Target, a DUF3158 family protein: MNEFYKDEYANTLSSTDYQFAKQHLSLKGLLKPFKGKGEYEILLQEIESHLSRLENIAERLINDTRDKLPIKYLPFYLKKRRLSNGSVYLSWKYKKIVIVDGKTSRTEIEGKRLILDALEQNNLSHEDKNFIRQLEIDRLTLNFQMRVCIRIRHLINEMLPKFDELNTN

Starting design, an 87-residue minibinder: SLSPEEKEQIEILITILKNLAWNNPKVRKEANELIDILQKLLDSPSGKLSKSEKKEAKKLVKKIFKKLGAKGNPELKEVEKFFMNFF

The site runs from the target's K72–F76 segment, with A118, N123 and L124 nearby, to a hairpin bearing I97, I99, T104 and R106. Binder helix 1 spans both patches, helix 2 flanks the first, and helix 4 meets the hairpin. All structures and binding effects here are computed, not measured. Each candidate edits the baseline, the best binder so far.

## Candidate 1: K18Q/W22S

In helix 1, K18 rests on target Y73 and P75, while W22 covers target Y73–F76, A118 and L124. The pair appears strongly unfavorable to predicted binding. No reliable pose emerges, plausibly because serine cannot fill the space left by the indole ring.

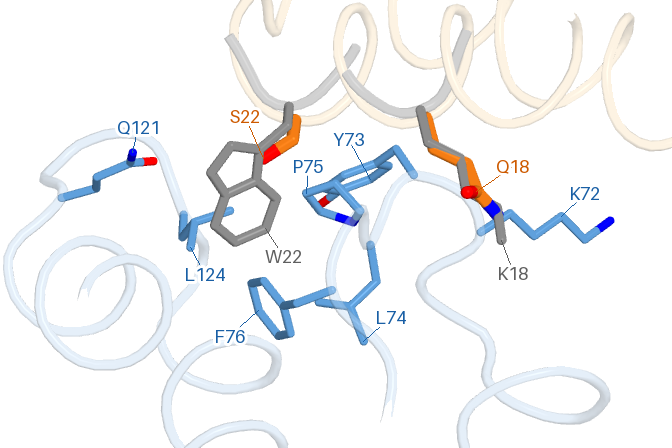
K18Q/W22S laid onto the earlier pose near target Y73, P75 and F76, with old side chains gray, new ones orange and target residues blue. Throughout, dashed lines are the polar contacts of just the one model drawn; the text counts only contacts that most of the models share.

## Candidate 2: I12W/P25N

Binder I12 lies against target I97, T104 and R106; P25, in helix 2, has no steady partner. One would expect this variant to bind far more weakly than the baseline. Its placement is uncertain, and tryptophan may be too bulky for this spot on the hairpin.

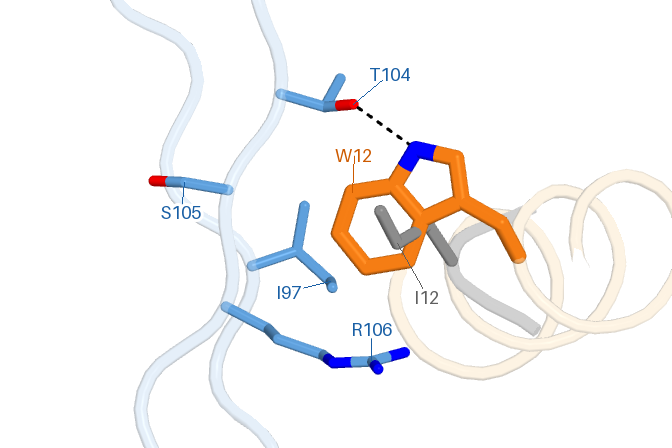
I12W beside target I97, T104 and R106.

## Candidate 3: I12A/K18Y

These edits replace helix 1 contacts on both patches, I12 on the hairpin and K18 on target Y73 and P75. Were the binder to take them on, the predicted result would be a large loss of binding. No convincing complex forms. Alanine may leave a gap, although the tyrosine could equally be responsible.

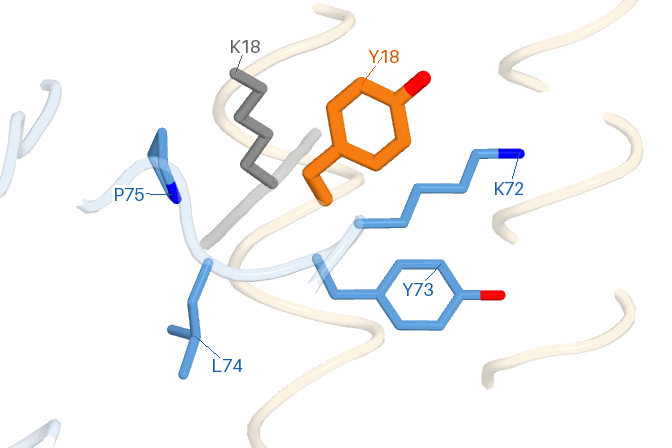
K18Y beside target Y73, L74 and P75.

## Candidate 4: K18L/W22V

Aliphatic side chains replace the lysine and tryptophan that share the target surface around P75. As for binding, the prediction is a much looser hold, without a dependable pose. Hydrophobicity alone seems insufficient, perhaps because valine lacks the reach and flat face of a ring.

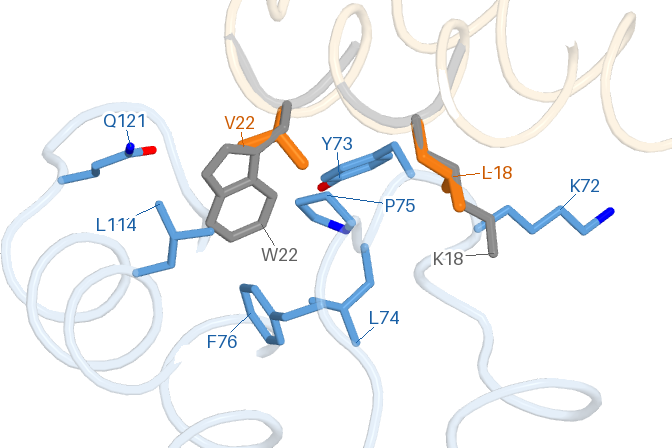
K18L/W22V laid onto the earlier pose near target Y73, P75 and F76.

## Candidate 5: I16P/R28Q

Binder I16 touches target I97 and I99. R28, in helix 2, leans on target Y73 and hydrogen-bonds to the backbone of N123. Assessed for binding, the variant is predicted to be far weaker than the baseline. Its pose is unresolved. Proline, which cannot donate a backbone hydrogen bond, probably disrupts helix 1.

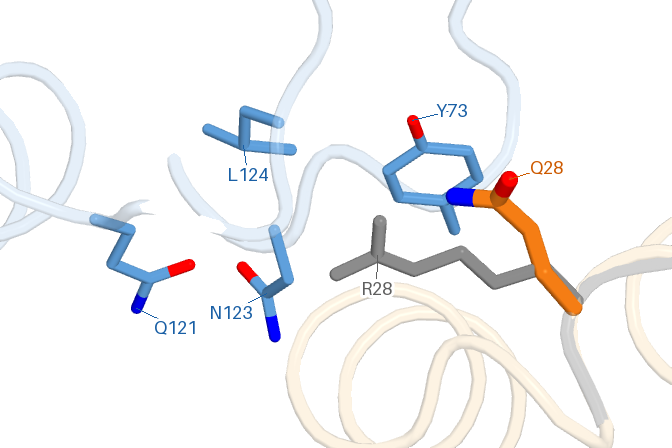
R28Q laid onto the earlier pose near target Y73 and N123.

## Candidate 6: E8L/N32G

Binder E8 forms a salt bridge with target R106, and N32 contacts target K72. These edits seem unfavorable to modelled binding, and no trustworthy pose results. Leucine cannot pair with a charge and glycine tends to loosen helices, so either could contribute.

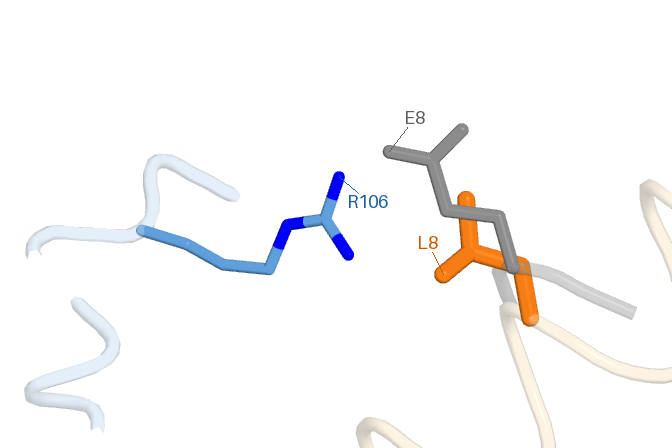
E8L beside target R106.

## Candidate 7: V79T/F82Y

In helix 4, V79 and F82 both touch target I99, and F82 also reaches G102 and T104. The variant is expected to bind more tightly, and becomes the baseline.

Y82 stays on target I99, which T79 only grazes. Elsewhere, binder N19 adds a hydrogen bond to the backbone of target I97, and E78 settles against target D101, while E8 loses its packing on target R106. The two added hydroxyls may help indirectly, by shifting how the binder sits on the hairpin.

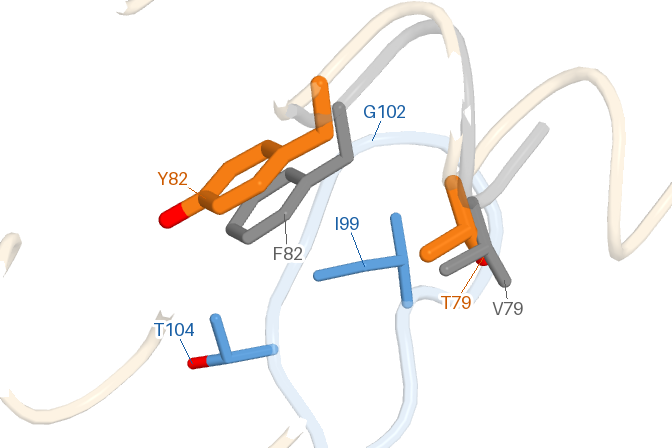
V79T/F82Y beside target I99, G102 and T104.

## Candidate 8: K18S/Q39L

Binder K18 lies across target Y73 and P75, whereas Q39, in helix 2, has no lasting contact. Adopting both edits would bring a large predicted loss of binding.

S18 touches target P75 and hydrogen-bonds to the Y73 backbone, and L39 finds no partner. Binder N19 loses its bond to target I97. A short polar side chain may be a poor substitute for lysine's long one, even with a new hydrogen bond.

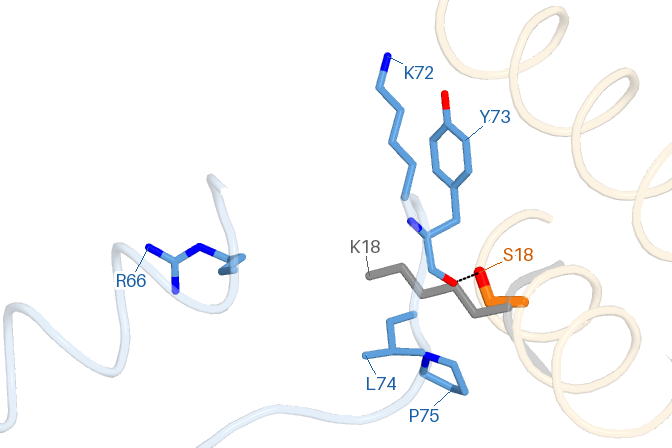
K18S beside target Y73, L74 and P75.

## Candidate 9: N23E/N32Y

Binder N23, in helix 1, only brushes target Y94, and N32 contacts target K72. Here the prediction is tighter binding, and both edits join the baseline.

E23 hydrogen-bonds to target Y94 and forms a salt bridge with K96, while Y32 lies against target Y73. Charge pairing and aromatic packing are both plausible gains, and their shares cannot be separated.

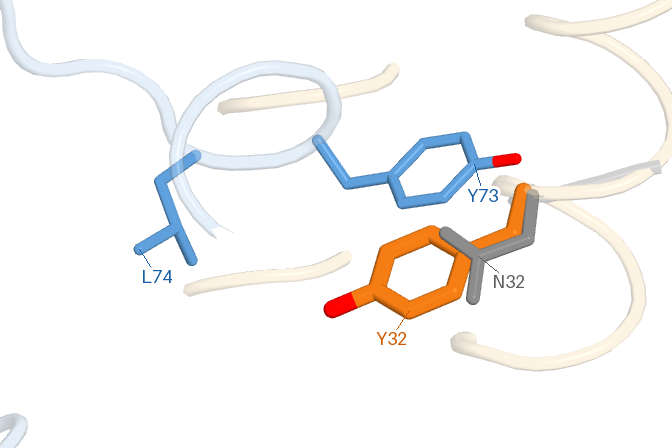
N32Y beside target Y73 and L74, with the old binder laid onto the new pose.

## Candidate 10: W22F/E78A

Binder W22 now covers target L74–F76, Y94, A118 and Q121. E78, in helix 4, lies along target I99–D101 and hydrogen-bonds to the backbone of D101 and G102, close to D101's like charge. In modelled binding, the variant roughly equals the baseline, which stays.

F22 retains target P75, F76, Y94 and A118 and adds L114, suggesting that a smaller ring suffices. A78 hardly reaches target I99; relief from repulsion may offset its lost hydrogen bonds.

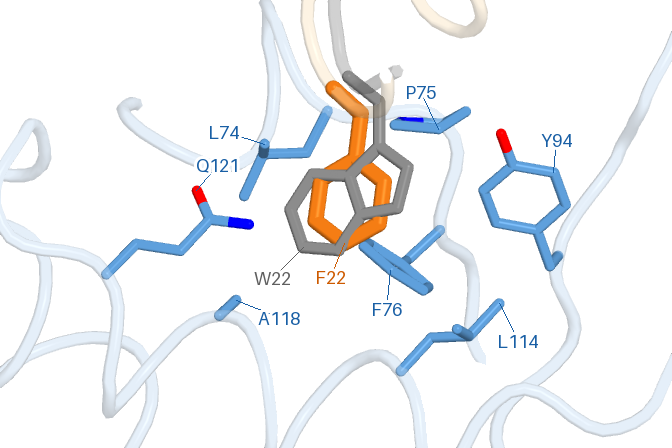
W22F among target P75, F76, Y94, L114 and A118.

## Candidate 11: S50T/K54R

Neither S50, in a binder loop, nor K54, in helix 3, steadily touches the target. The pair appears favorable to predicted binding and is carried forward. The new side chains also stay clear of the target, so contacts do not explain the gain.

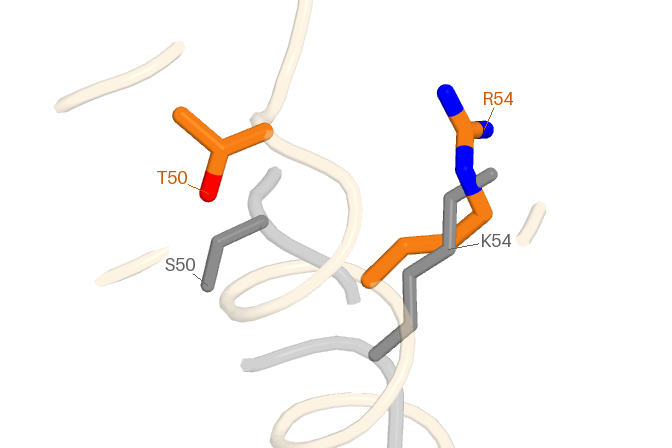
S50T/K54R, with no target residue close enough to be drawn.

## Candidate 12: K18P/T79R

Binder K18 spans target Y73, L74 and P75, and T79 rests on target I99. One would expect this variant to bind much more weakly.

P18 keeps target Y73 and P75 but loses L74, and R79 has no stable contact. Proline probably strains helix 1, and a long, charged arginine seems ill suited to covering an isoleucine.

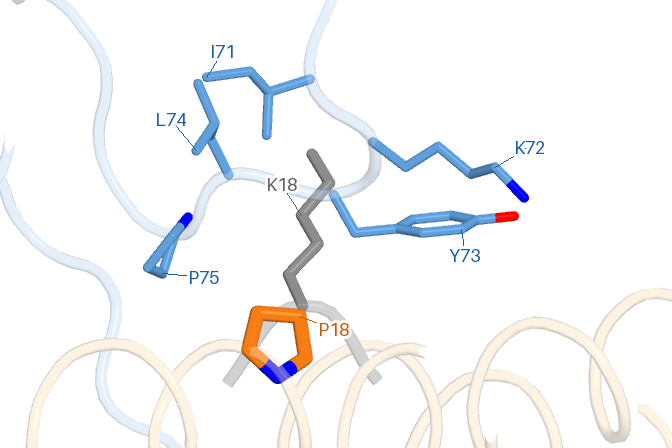
K18P beside target Y73, L74 and P75.

## Candidate 13: K18V/Y82H

The residues replaced are K18, on target Y73–P75, and Y82, on target I99. With these edits, the binder would suffer a predicted loss of binding.

H82 still touches target I99, but V18 misses L74, and binder D36 loses its packing on target Y73. Added contacts with target Y94 apparently do not compensate. Lysine's reach may matter, though histidine's greater polarity could also cost something.

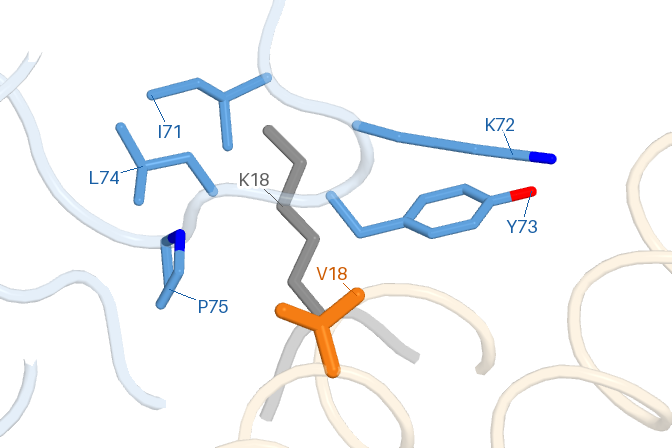
K18V beside target Y73, L74 and P75.

## Candidate 14: T15D/E75Y

Binder T15, in helix 1, sits against target K95 and I97; binder E75, in helix 4, has no regular partner. For this pair, the prediction is looser binding.

D15 gains a salt bridge with target K95, Y75 remains unengaged, and binder T79 leaves target I99. Holding a carboxylate against the nonpolar I97 may cost more than the bridge returns.

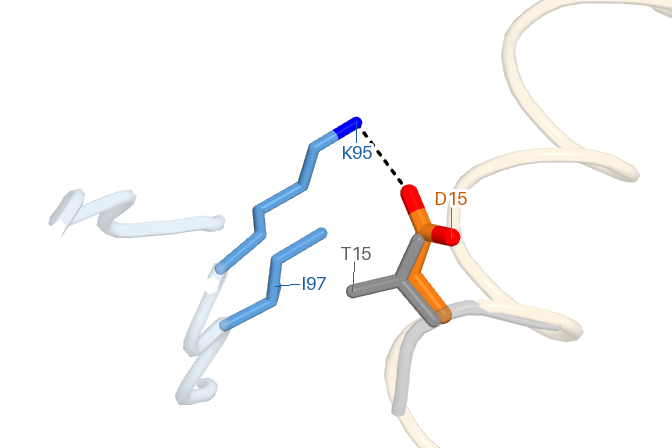
T15D beside target K95 and I97.

## Candidate 15: W22F/Q39Y

In this baseline, W22 touches target L74–F76, A118, N123 and L124, while Q39 makes no steady contact. The variant's computed binding is about as strong as the baseline's, and it is not adopted.

F22 again holds target P75, F76, Y94 and A118. Y39 lies against target K72 and hydrogen-bonds to its backbone, without evident net benefit. A second neutral result with phenylalanine suggests that either ring serves at position 22.

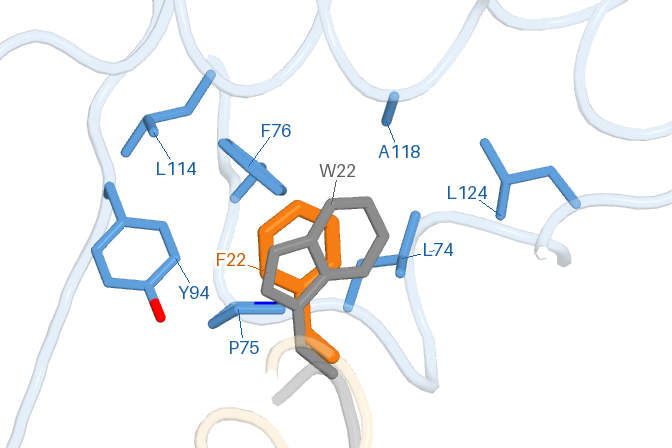
W22F among target P75, F76, Y94 and A118.

## Candidate 16: R28N/Y82W

Binder R28 now only skims target N123, and Y82 rests on target I99. These edits seem inconsequential for predicted binding, so the baseline stands.

N28 is similarly marginal, while W82 keeps target I99 and extends to T104. Position 82 appears to have room for a larger ring but little to gain from it.

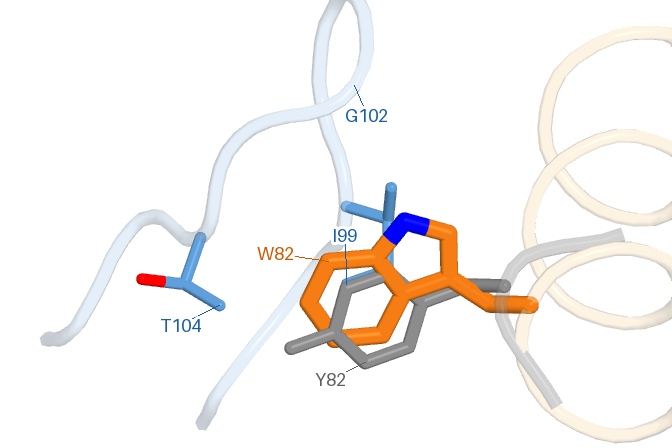
Y82W beside target I99, G102 and T104.

## Candidate 17: E23D/E78K

Binder E23 engages target Y94 and K96, and E78 bonds to the hairpin backbone beside target D101. One would expect the variant to bind about as tightly as the baseline, which is retained.

The shorter D23 loses both polar links. K78 gives up the backbone bonds but forms a salt bridge with target D101. Gains and losses may cancel, or these contacts may each count for little.

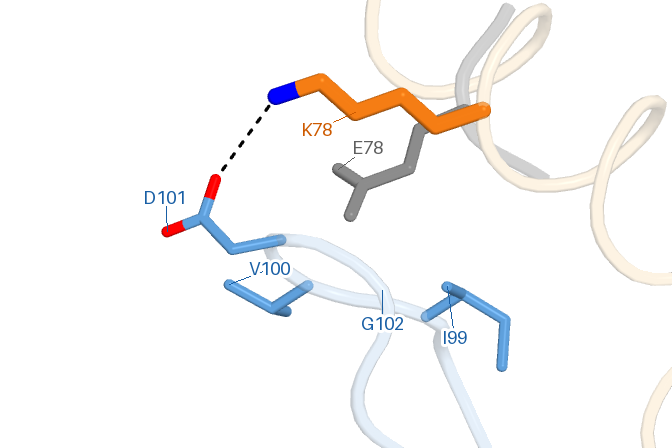
E78K beside target I99, V100, D101 and G102.

## What the target wants

The best design is candidate 11, which carries N23E/N32Y/S50T/K54R/V79T/F82Y and is predicted to bind far better than the starting design.

Final sequence: SLSPEEKEQIEILITILKNLAWENPKVRKEAYELIDILQKLLDSPSGKLTKSERKEAKKLVKKIFKKLGAKGNPELKETEKYFMNFF

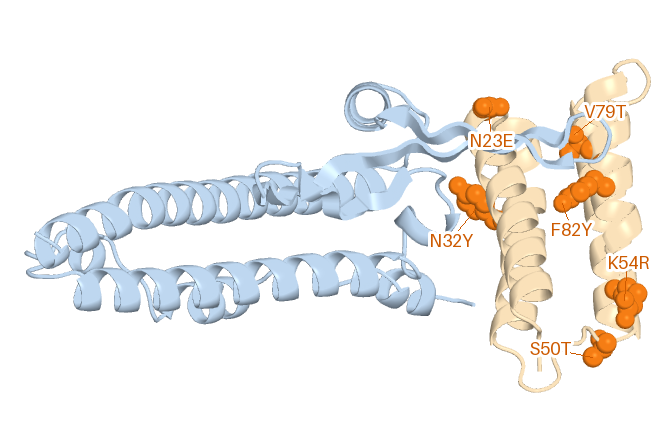
The final complex, with the target pale blue, the binder pale orange and the changed side chains as orange spheres.

Because edits come in pairs, individual preferences remain inferences. The predictions favor an intact helix 1 bridging both patches: I12, T15 and I16 over target I97 and its neighbors, N19 bonded to the strand backbone, and a tryptophan or phenylalanine at 22 over target P75 and F76. They also favor K18 along target Y73–P75, since every candidate replacing it is computed to bind more weakly.

Around this core, the favored design pairs E8 with target R106 and E23 with target K96, sets Y32 on target Y73, and covers target I99 with a compact residue at 79 and tyrosine or tryptophan at 82. Position 78 appears permissive.

The predictions disfavor proline in helix 1, small residues at 22, large size changes at 12, and new charges at 15 or 79, where the binder meets the hairpin's isoleucines.